The starting design is a 93-residue minibinder that lays its first and third helices against a largely helical surface of FlgB, a flagellar basal body rod protein from Deltaproteobacteria. Nothing here rests on binding experiments: every structure and every outcome is a prediction.

Target: MKTDFTVSVLAKAMNLRLQKHSAIASNLANADTPGFRPRSVSFEESLQQAVERRDTRQLGGLQARIEITDDGVPRLDGNSVSVDKQMAEMTENSTVYSATAEFLRRKLGMIKRVIE

Starting design: MIRESYRRALSSLDNYYAFLADLFFEDVLSFEELMKLSEDDADYIISFYKFMIRVFKSLVKSPFISEERKEKARKDIEKLEKIVEEYERKRRQ

The predicted pose of the binder on its target:
């Protein structure tokens, strides 16, 4: 059983989700900052690819892509943050993080019971 | 914007399903393997399988998951439900 790869993948996924959460929180904190443009964090396709290939090297080197993108038409002060969009993304990201964490917890519990 | 938002939702859910399915089914225990474990240990693993059944059922209902992945998810649910049902029936006799 290749349990160290599985744990590494889940730990990486949770770390990437924390990075995304931090970016979303920063966007929300700057919702009233003139000229501010939100940061977008993406990693899901690259993570899936590393898992499909069972590529430990690709997984270890995987980094989130951080891009500056507008949520919509900038306001008069040049700020393009949409609070509604950022809140929705925060909720989605937190939900997936919690599901992944619960999966990791249960997977570790199973490994201890079967292997030990 | 609307097209971008829809594309992002589809990509995220499909990737998450593939991610979970690959990791989960790598070491699924059969009914016979579960019966070799203590009741406490097997019950823990069955609880994990029930959790995964709920996850897969949620994905099947999503309008953002491809029909190909929904079909695979339905087969995965059926496989897990068979294991859980067989285990619980035997333990309650």

On binder helix 1, Y16 rests on target V96 and hydrogen bonds to T100, F19 and L23 cover a patch around target V9, and L20 and F24 meet target F103. Helix 3 runs along the target from E102 to R113. Binder E26, D27 and D41 form salt bridges with target R54, K107 and R113. Each mutant is made from, and compared with, the best design so far, called the template. Replacements are always in the binder.

The first mutant is S5Y/D41H/F48V. S5 has no lasting target contact, D41 pairs with target R113, and F48 lies against target F103, R106, K107 and M110. It ranks higher and becomes the template. Y5 now reaches target D84 and K85, H41 hydrogen bonds to the backbone of target R113, and V48 touches only M110. Binder Y17 also gains target F103, while M52 loses it. The wider reach of helix 1 may help, but no single replacement can be credited.

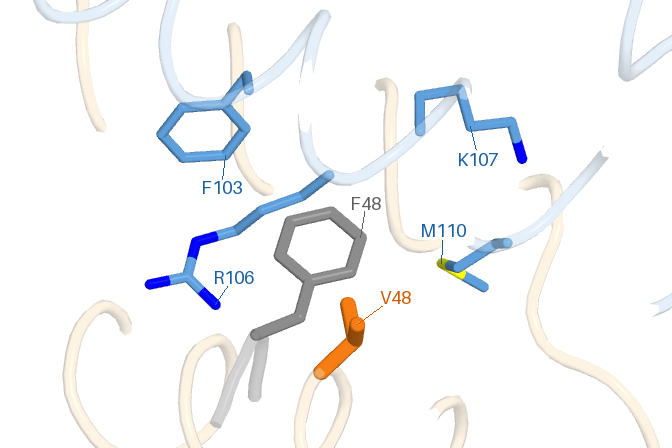
F48V beside target F103, R106, K107 and M110, with the old side chain gray, the new one orange and target residues blue. Here and below, any dashes link polar atoms that lie close in one sampled model; only those that persist from model to model count as bonds in the text.

D27E lengthens an acid on helix 1 that touches target K2, hydrogen bonds to T6 and forms a salt bridge with K107. The mutant ranks far lower, with no reliable placement on the target. The charge is unchanged, so the extra methylene may fit poorly in this template.

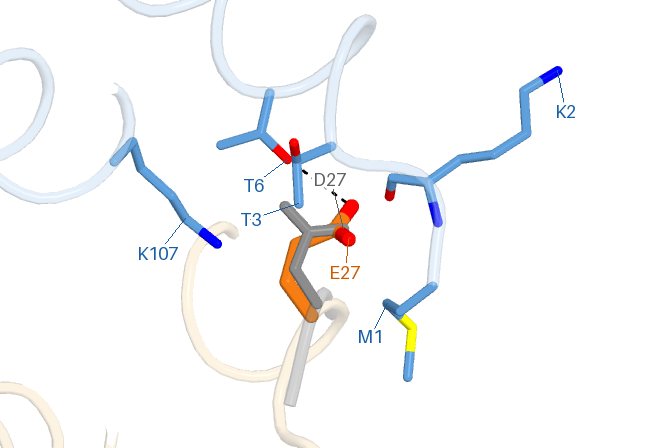
D27E with target K2, T6 and K107.

I45V/F51M alters two helix 3 residues: I45 sits on target M110, and F51 on target E102, F103 and R106. This pair ranks far lower, and its position on the target is uncertain. A shorter branch and a flexible chain in place of a ring could each loosen the packing.

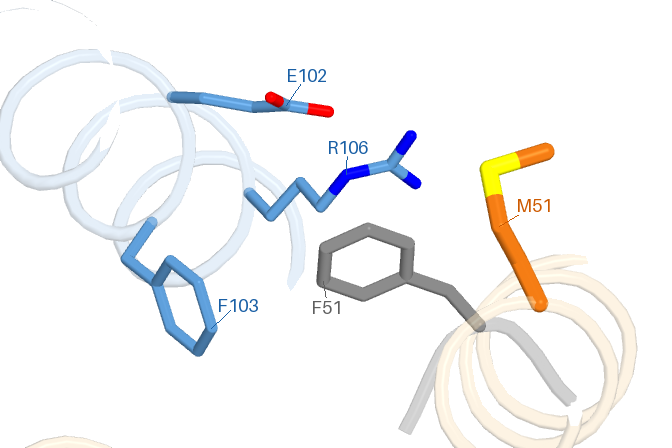
F51M overlaid on the template's pose, near target E102, F103 and R106.

D27E/F56Y combines the longer acid, at the site that contacts target K2, T6 and K107, with a replacement of F56, which has no persistent target contact. The mutant ranks higher and is the new template. E27 keeps the T6 hydrogen bond and K107 salt bridge, though it lies near the like charge of target D4. Y56 stays off the interface. Since D27E alone ranks far lower, Y56 makes the difference in this pairing, perhaps through the binder's own fold; the contacts do not explain it.

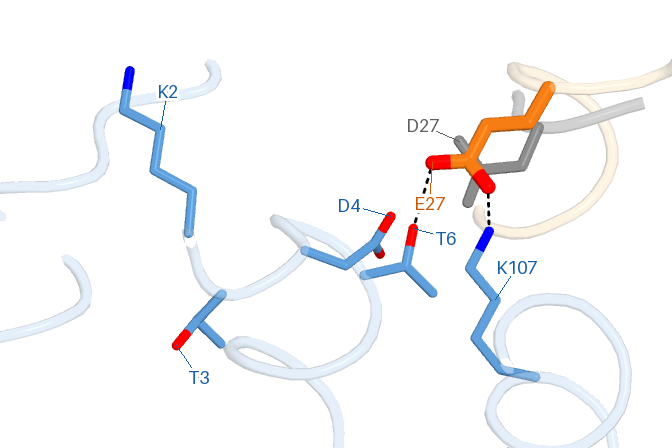
D27E among target K2, D4, T6 and K107.

In R3Y/E26F, aromatic rings replace R3, which does not engage the target, and E26, which now just grazes target R54. The result ranks far lower, without a dependable binding mode. Both charged residues may be more useful facing solvent than their sparse contacts suggest.

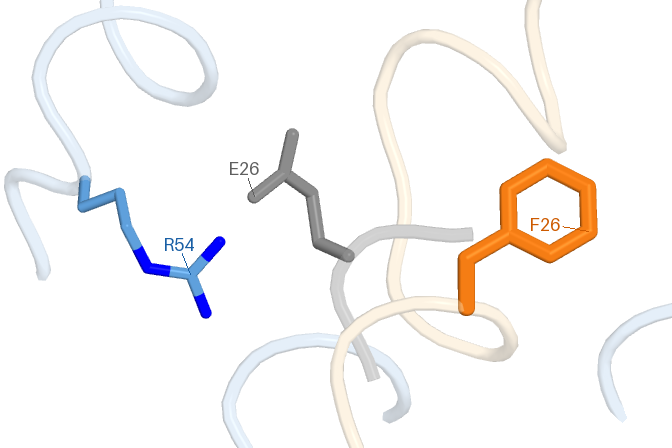
E26F next to target R54, superposed on the template's pose.

Y5F/H41F puts phenylalanine at both ends of the interface. Y5 lies on target D84, K85 and A88, while H41 now hydrogen bonds to the backbone of target M110 and touches R113 and V114. The mutant ranks far lower and cannot be placed with confidence. Both sites lose a polar group, and phenylalanine cannot make the hydrogen bond of H41, a plausible cost.

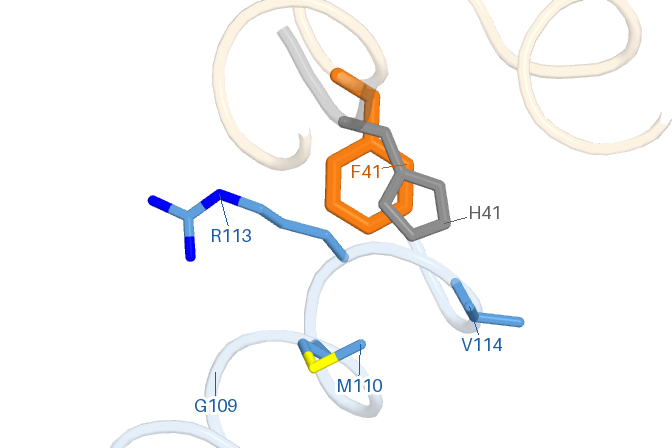
H41F on the template's pose, with target M110, R113 and V114.

A9R/L20V changes A9, which touches target E92, and L20, which rests on target A99 and F103. It ranks lower. R9 gains a salt bridge with E92, but V20 trades A99 for target L10, and binder L23 loses its hold on L10. The altered hydrophobic packing may outweigh the new charge pair.

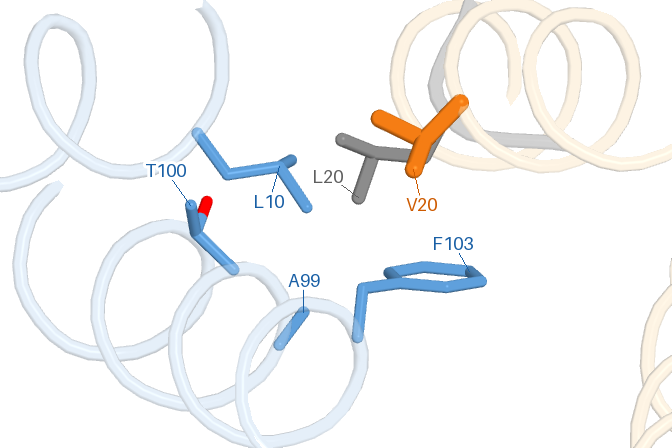
L20V amid target L10, A99 and F103.

Y44F removes only the hydroxyl from a ring lying across target G109, M110 and R113. The mutant ranks far lower. F44 touches the same three residues, yet the binder shifts on the target. The hydroxyl evidently matters to the prediction, though the contacts do not show why.

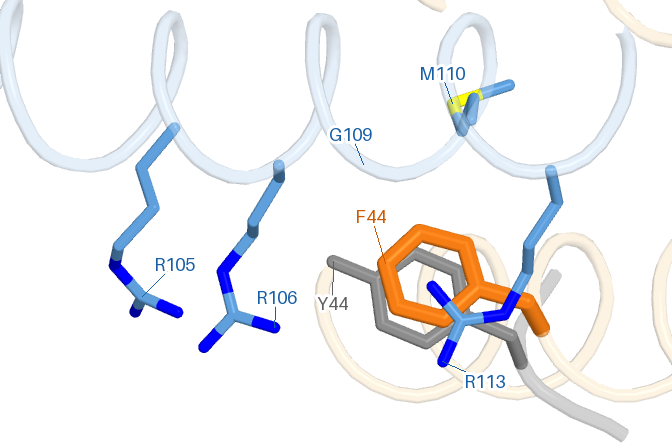
Y44F against target G109, M110 and R113.

D40Q/H41L replaces D40, which brushes target R113, and H41, with its bond to the target M110 backbone and its contacts with R113 and V114. It ranks far lower, and no convincing pose emerges. Leucine cannot supply that hydrogen bond, and losing an acid near R113 may add to the cost.

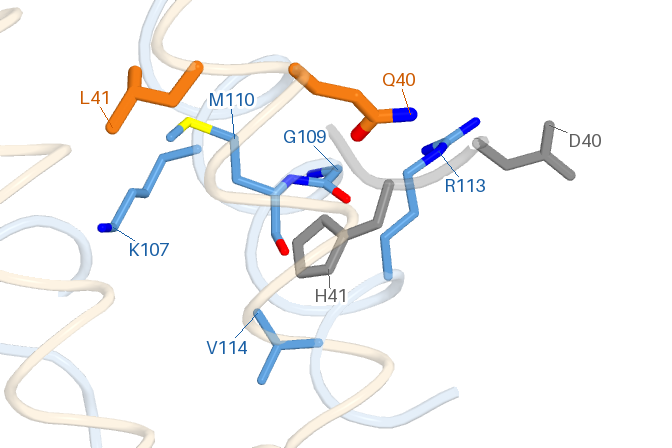
H41L and D40Q, overlaid on the template's pose near target M110, R113 and V114.

L20Y/A21Y/V48M enlarges three residues: L20 on target A99 and F103, A21 at the fringe of F103, and V48 on target M110. The trio ranks far lower, with the placement unresolved. Two added rings may overcrowd the space around F103.

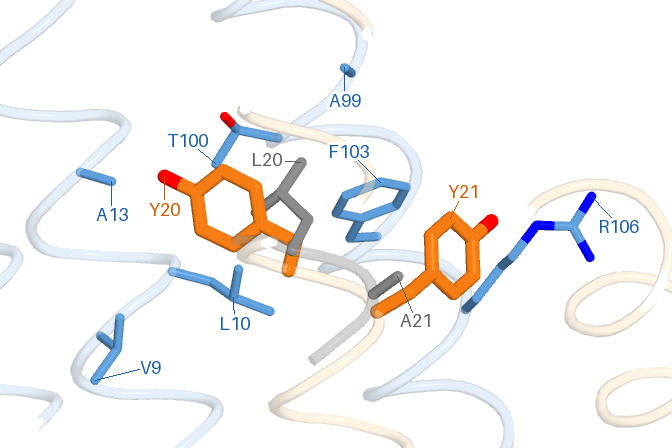
L20Y and A21Y around target A99, T100 and F103.

E27Q neutralizes the residue that bonds to target T6 and K107 and sits close to D4. This mutant ranks far lower and has no trustworthy pose. Glutamine has nearly the same shape and can still hydrogen bond, so the salt bridge with K107 probably matters more than any repulsion from D4.

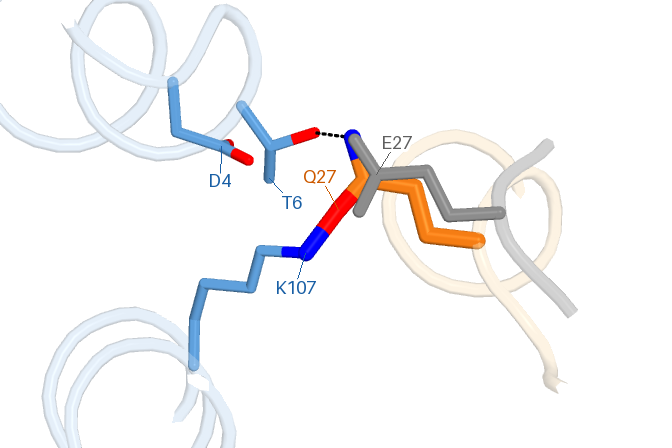
E27Q with target D4, T6 and K107.

F24L/H41Y changes F24, which spans target T6, F103 and K107, and H41, which contacts target M110, R113 and V114. The combination ranks far lower. The binder shifts, L24 and L23 both lose target T6, and Y41 touches M110 and V114 without the backbone hydrogen bond. Either the smaller residue at 24 or the larger ring at 41 could be responsible.

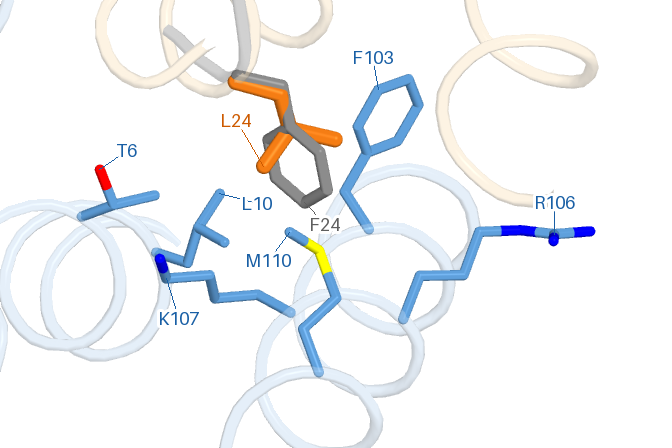
F24L near target T6, F103 and K107.

R3S/L20I shortens R3, which is clear of the target, and moves the branch point of L20, the residue on target A99 and F103. It ranks far lower. S3 makes no contact, and binder L13 gains target V96. Like valine, I20 exchanges A99 for target L10 while L23 loses L10, suggesting that branching near the backbone fits this site poorly.

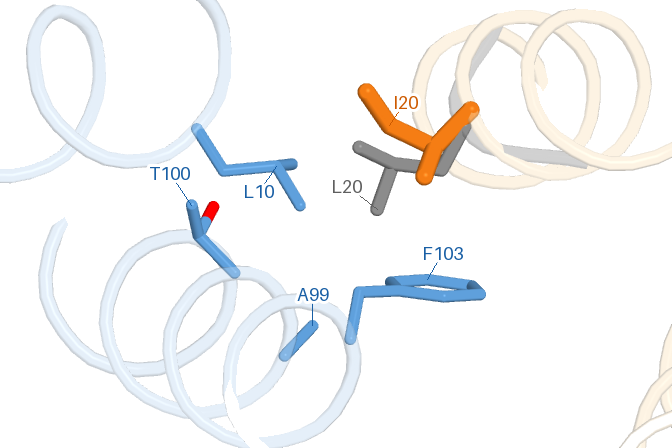
L20I between target L10, A99 and F103.

L20E/F51Y makes two residues more polar: L20, on target A99 and F103, and F51, on target F103 and R106. The mutant ranks far lower. It binds in a different modelled pose, with E20 at target Y97 and S98, and Y51 at target S8, A11, K12 and G60. A charge beside F103 would be costly to bury, which may drive the move.

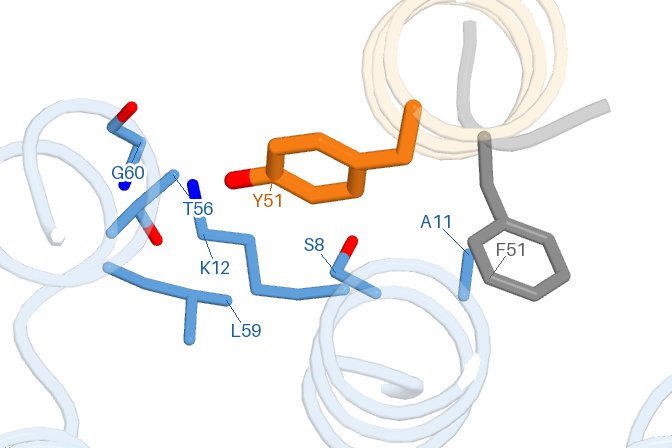
F51Y with target S8, A11, K12 and G60, the template binder superposed on the mutant's pose.

Y5S/L20I takes the ring away from target D84, K85 and A88 and again replaces the leucine on A99 and F103. It ranks far lower, with no well-defined placement. Losing the tyrosine's contacts may compound a poor fit of isoleucine.

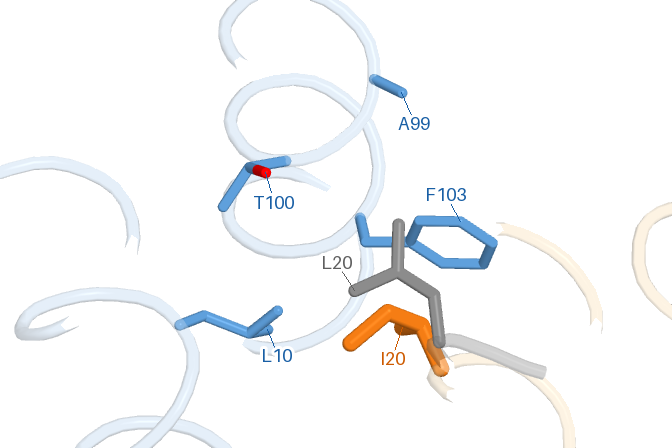
L20I beside target L10, A99 and F103.

L20F/F24I/E27P reworks one face of helix 1, where L20 meets target A99 and F103, F24 meets T6, F103 and K107, and E27 bonds to T6 and K107. The mutant ranks far lower. F20 turns to target V9, L47 and V51, I24 keeps F103 and makes a backbone hydrogen bond to K107, and P27 hardly reaches K107. Binder S12 and Y16 gain contacts, but L23 loses target L10 and H41 loses its hydrogen bond. These losses and the missing salt bridge likely dominate, and proline may also strain the helix.

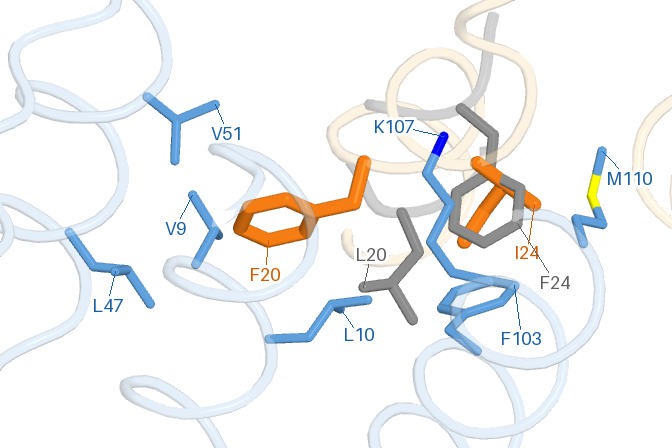
F24I and L20F among target V9, L47, V51, F103 and K107.

L13I swaps a leucine that touches only target T95 for its isomer. The mutant ranks far higher and takes over as the template. I13 contacts target E92, T95 and V96. Binder I2 also gains target D84 and S12 gains E92, while Y5 gives up A88. The branch near the backbone appears to fit this turn of the target helix and to seat the start of helix 1 more closely.

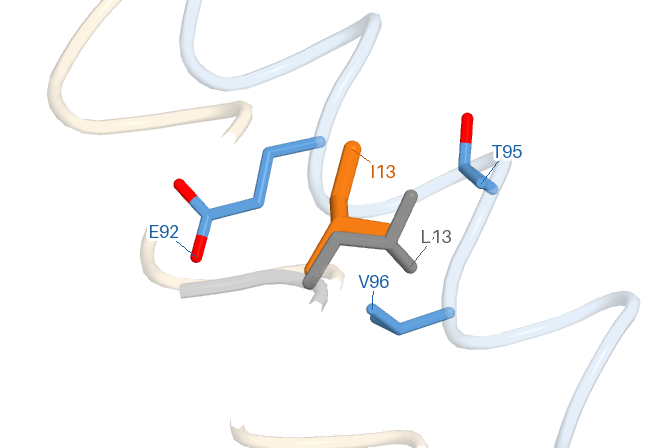
L13I against target E92, T95 and V96.

That mutant is the best design overall. It carries S5Y, L13I, D27E, D41H, F48V and F56Y, ranks far higher than the start, and has a confidently predicted interface.

Final design: MIREYYRRALSSIDNYYAFLADLFFEEVLSFEELMKLSEDHADYIISVYKFMIRVYKSLVKSPFISEERKEKARKDIEKLEKIVEEYERKRRQ

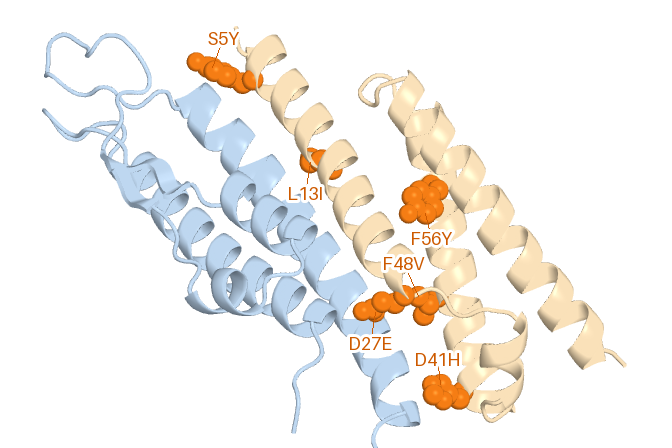
The final complex, with the target pale blue, the binder pale orange and the side chains that differ from the start as orange spheres.

Against this target, the predictions favor a hydrophobic center around target F103, formed by binder Y17, L20, F24 and F51, with L23 on target T6, V9 and L10. Leucine seems best at 20: every alternative ranks lower, although each comes with other replacements. Along helix 1, they favor isoleucine at 13 against target E92, T95 and V96, with Y16 bonding to T100 and Y5 reaching D84 and K85. Position 27 needs an acid facing target K107, and glutamate does well there only alongside Y56.

On helix 3, the favored arrangement surrounds target M110 with aliphatic I45 and V48, a tyrosine at 44 that keeps its hydroxyl, and a histidine at 41 that can bond to the target backbone. The predictions argue against neutralizing position 27, and more tentatively against bulk or charge at 20 and hydrophobic substitutes at 41. Positions with little target contact also deserve care, since a replacement there can change the ranking.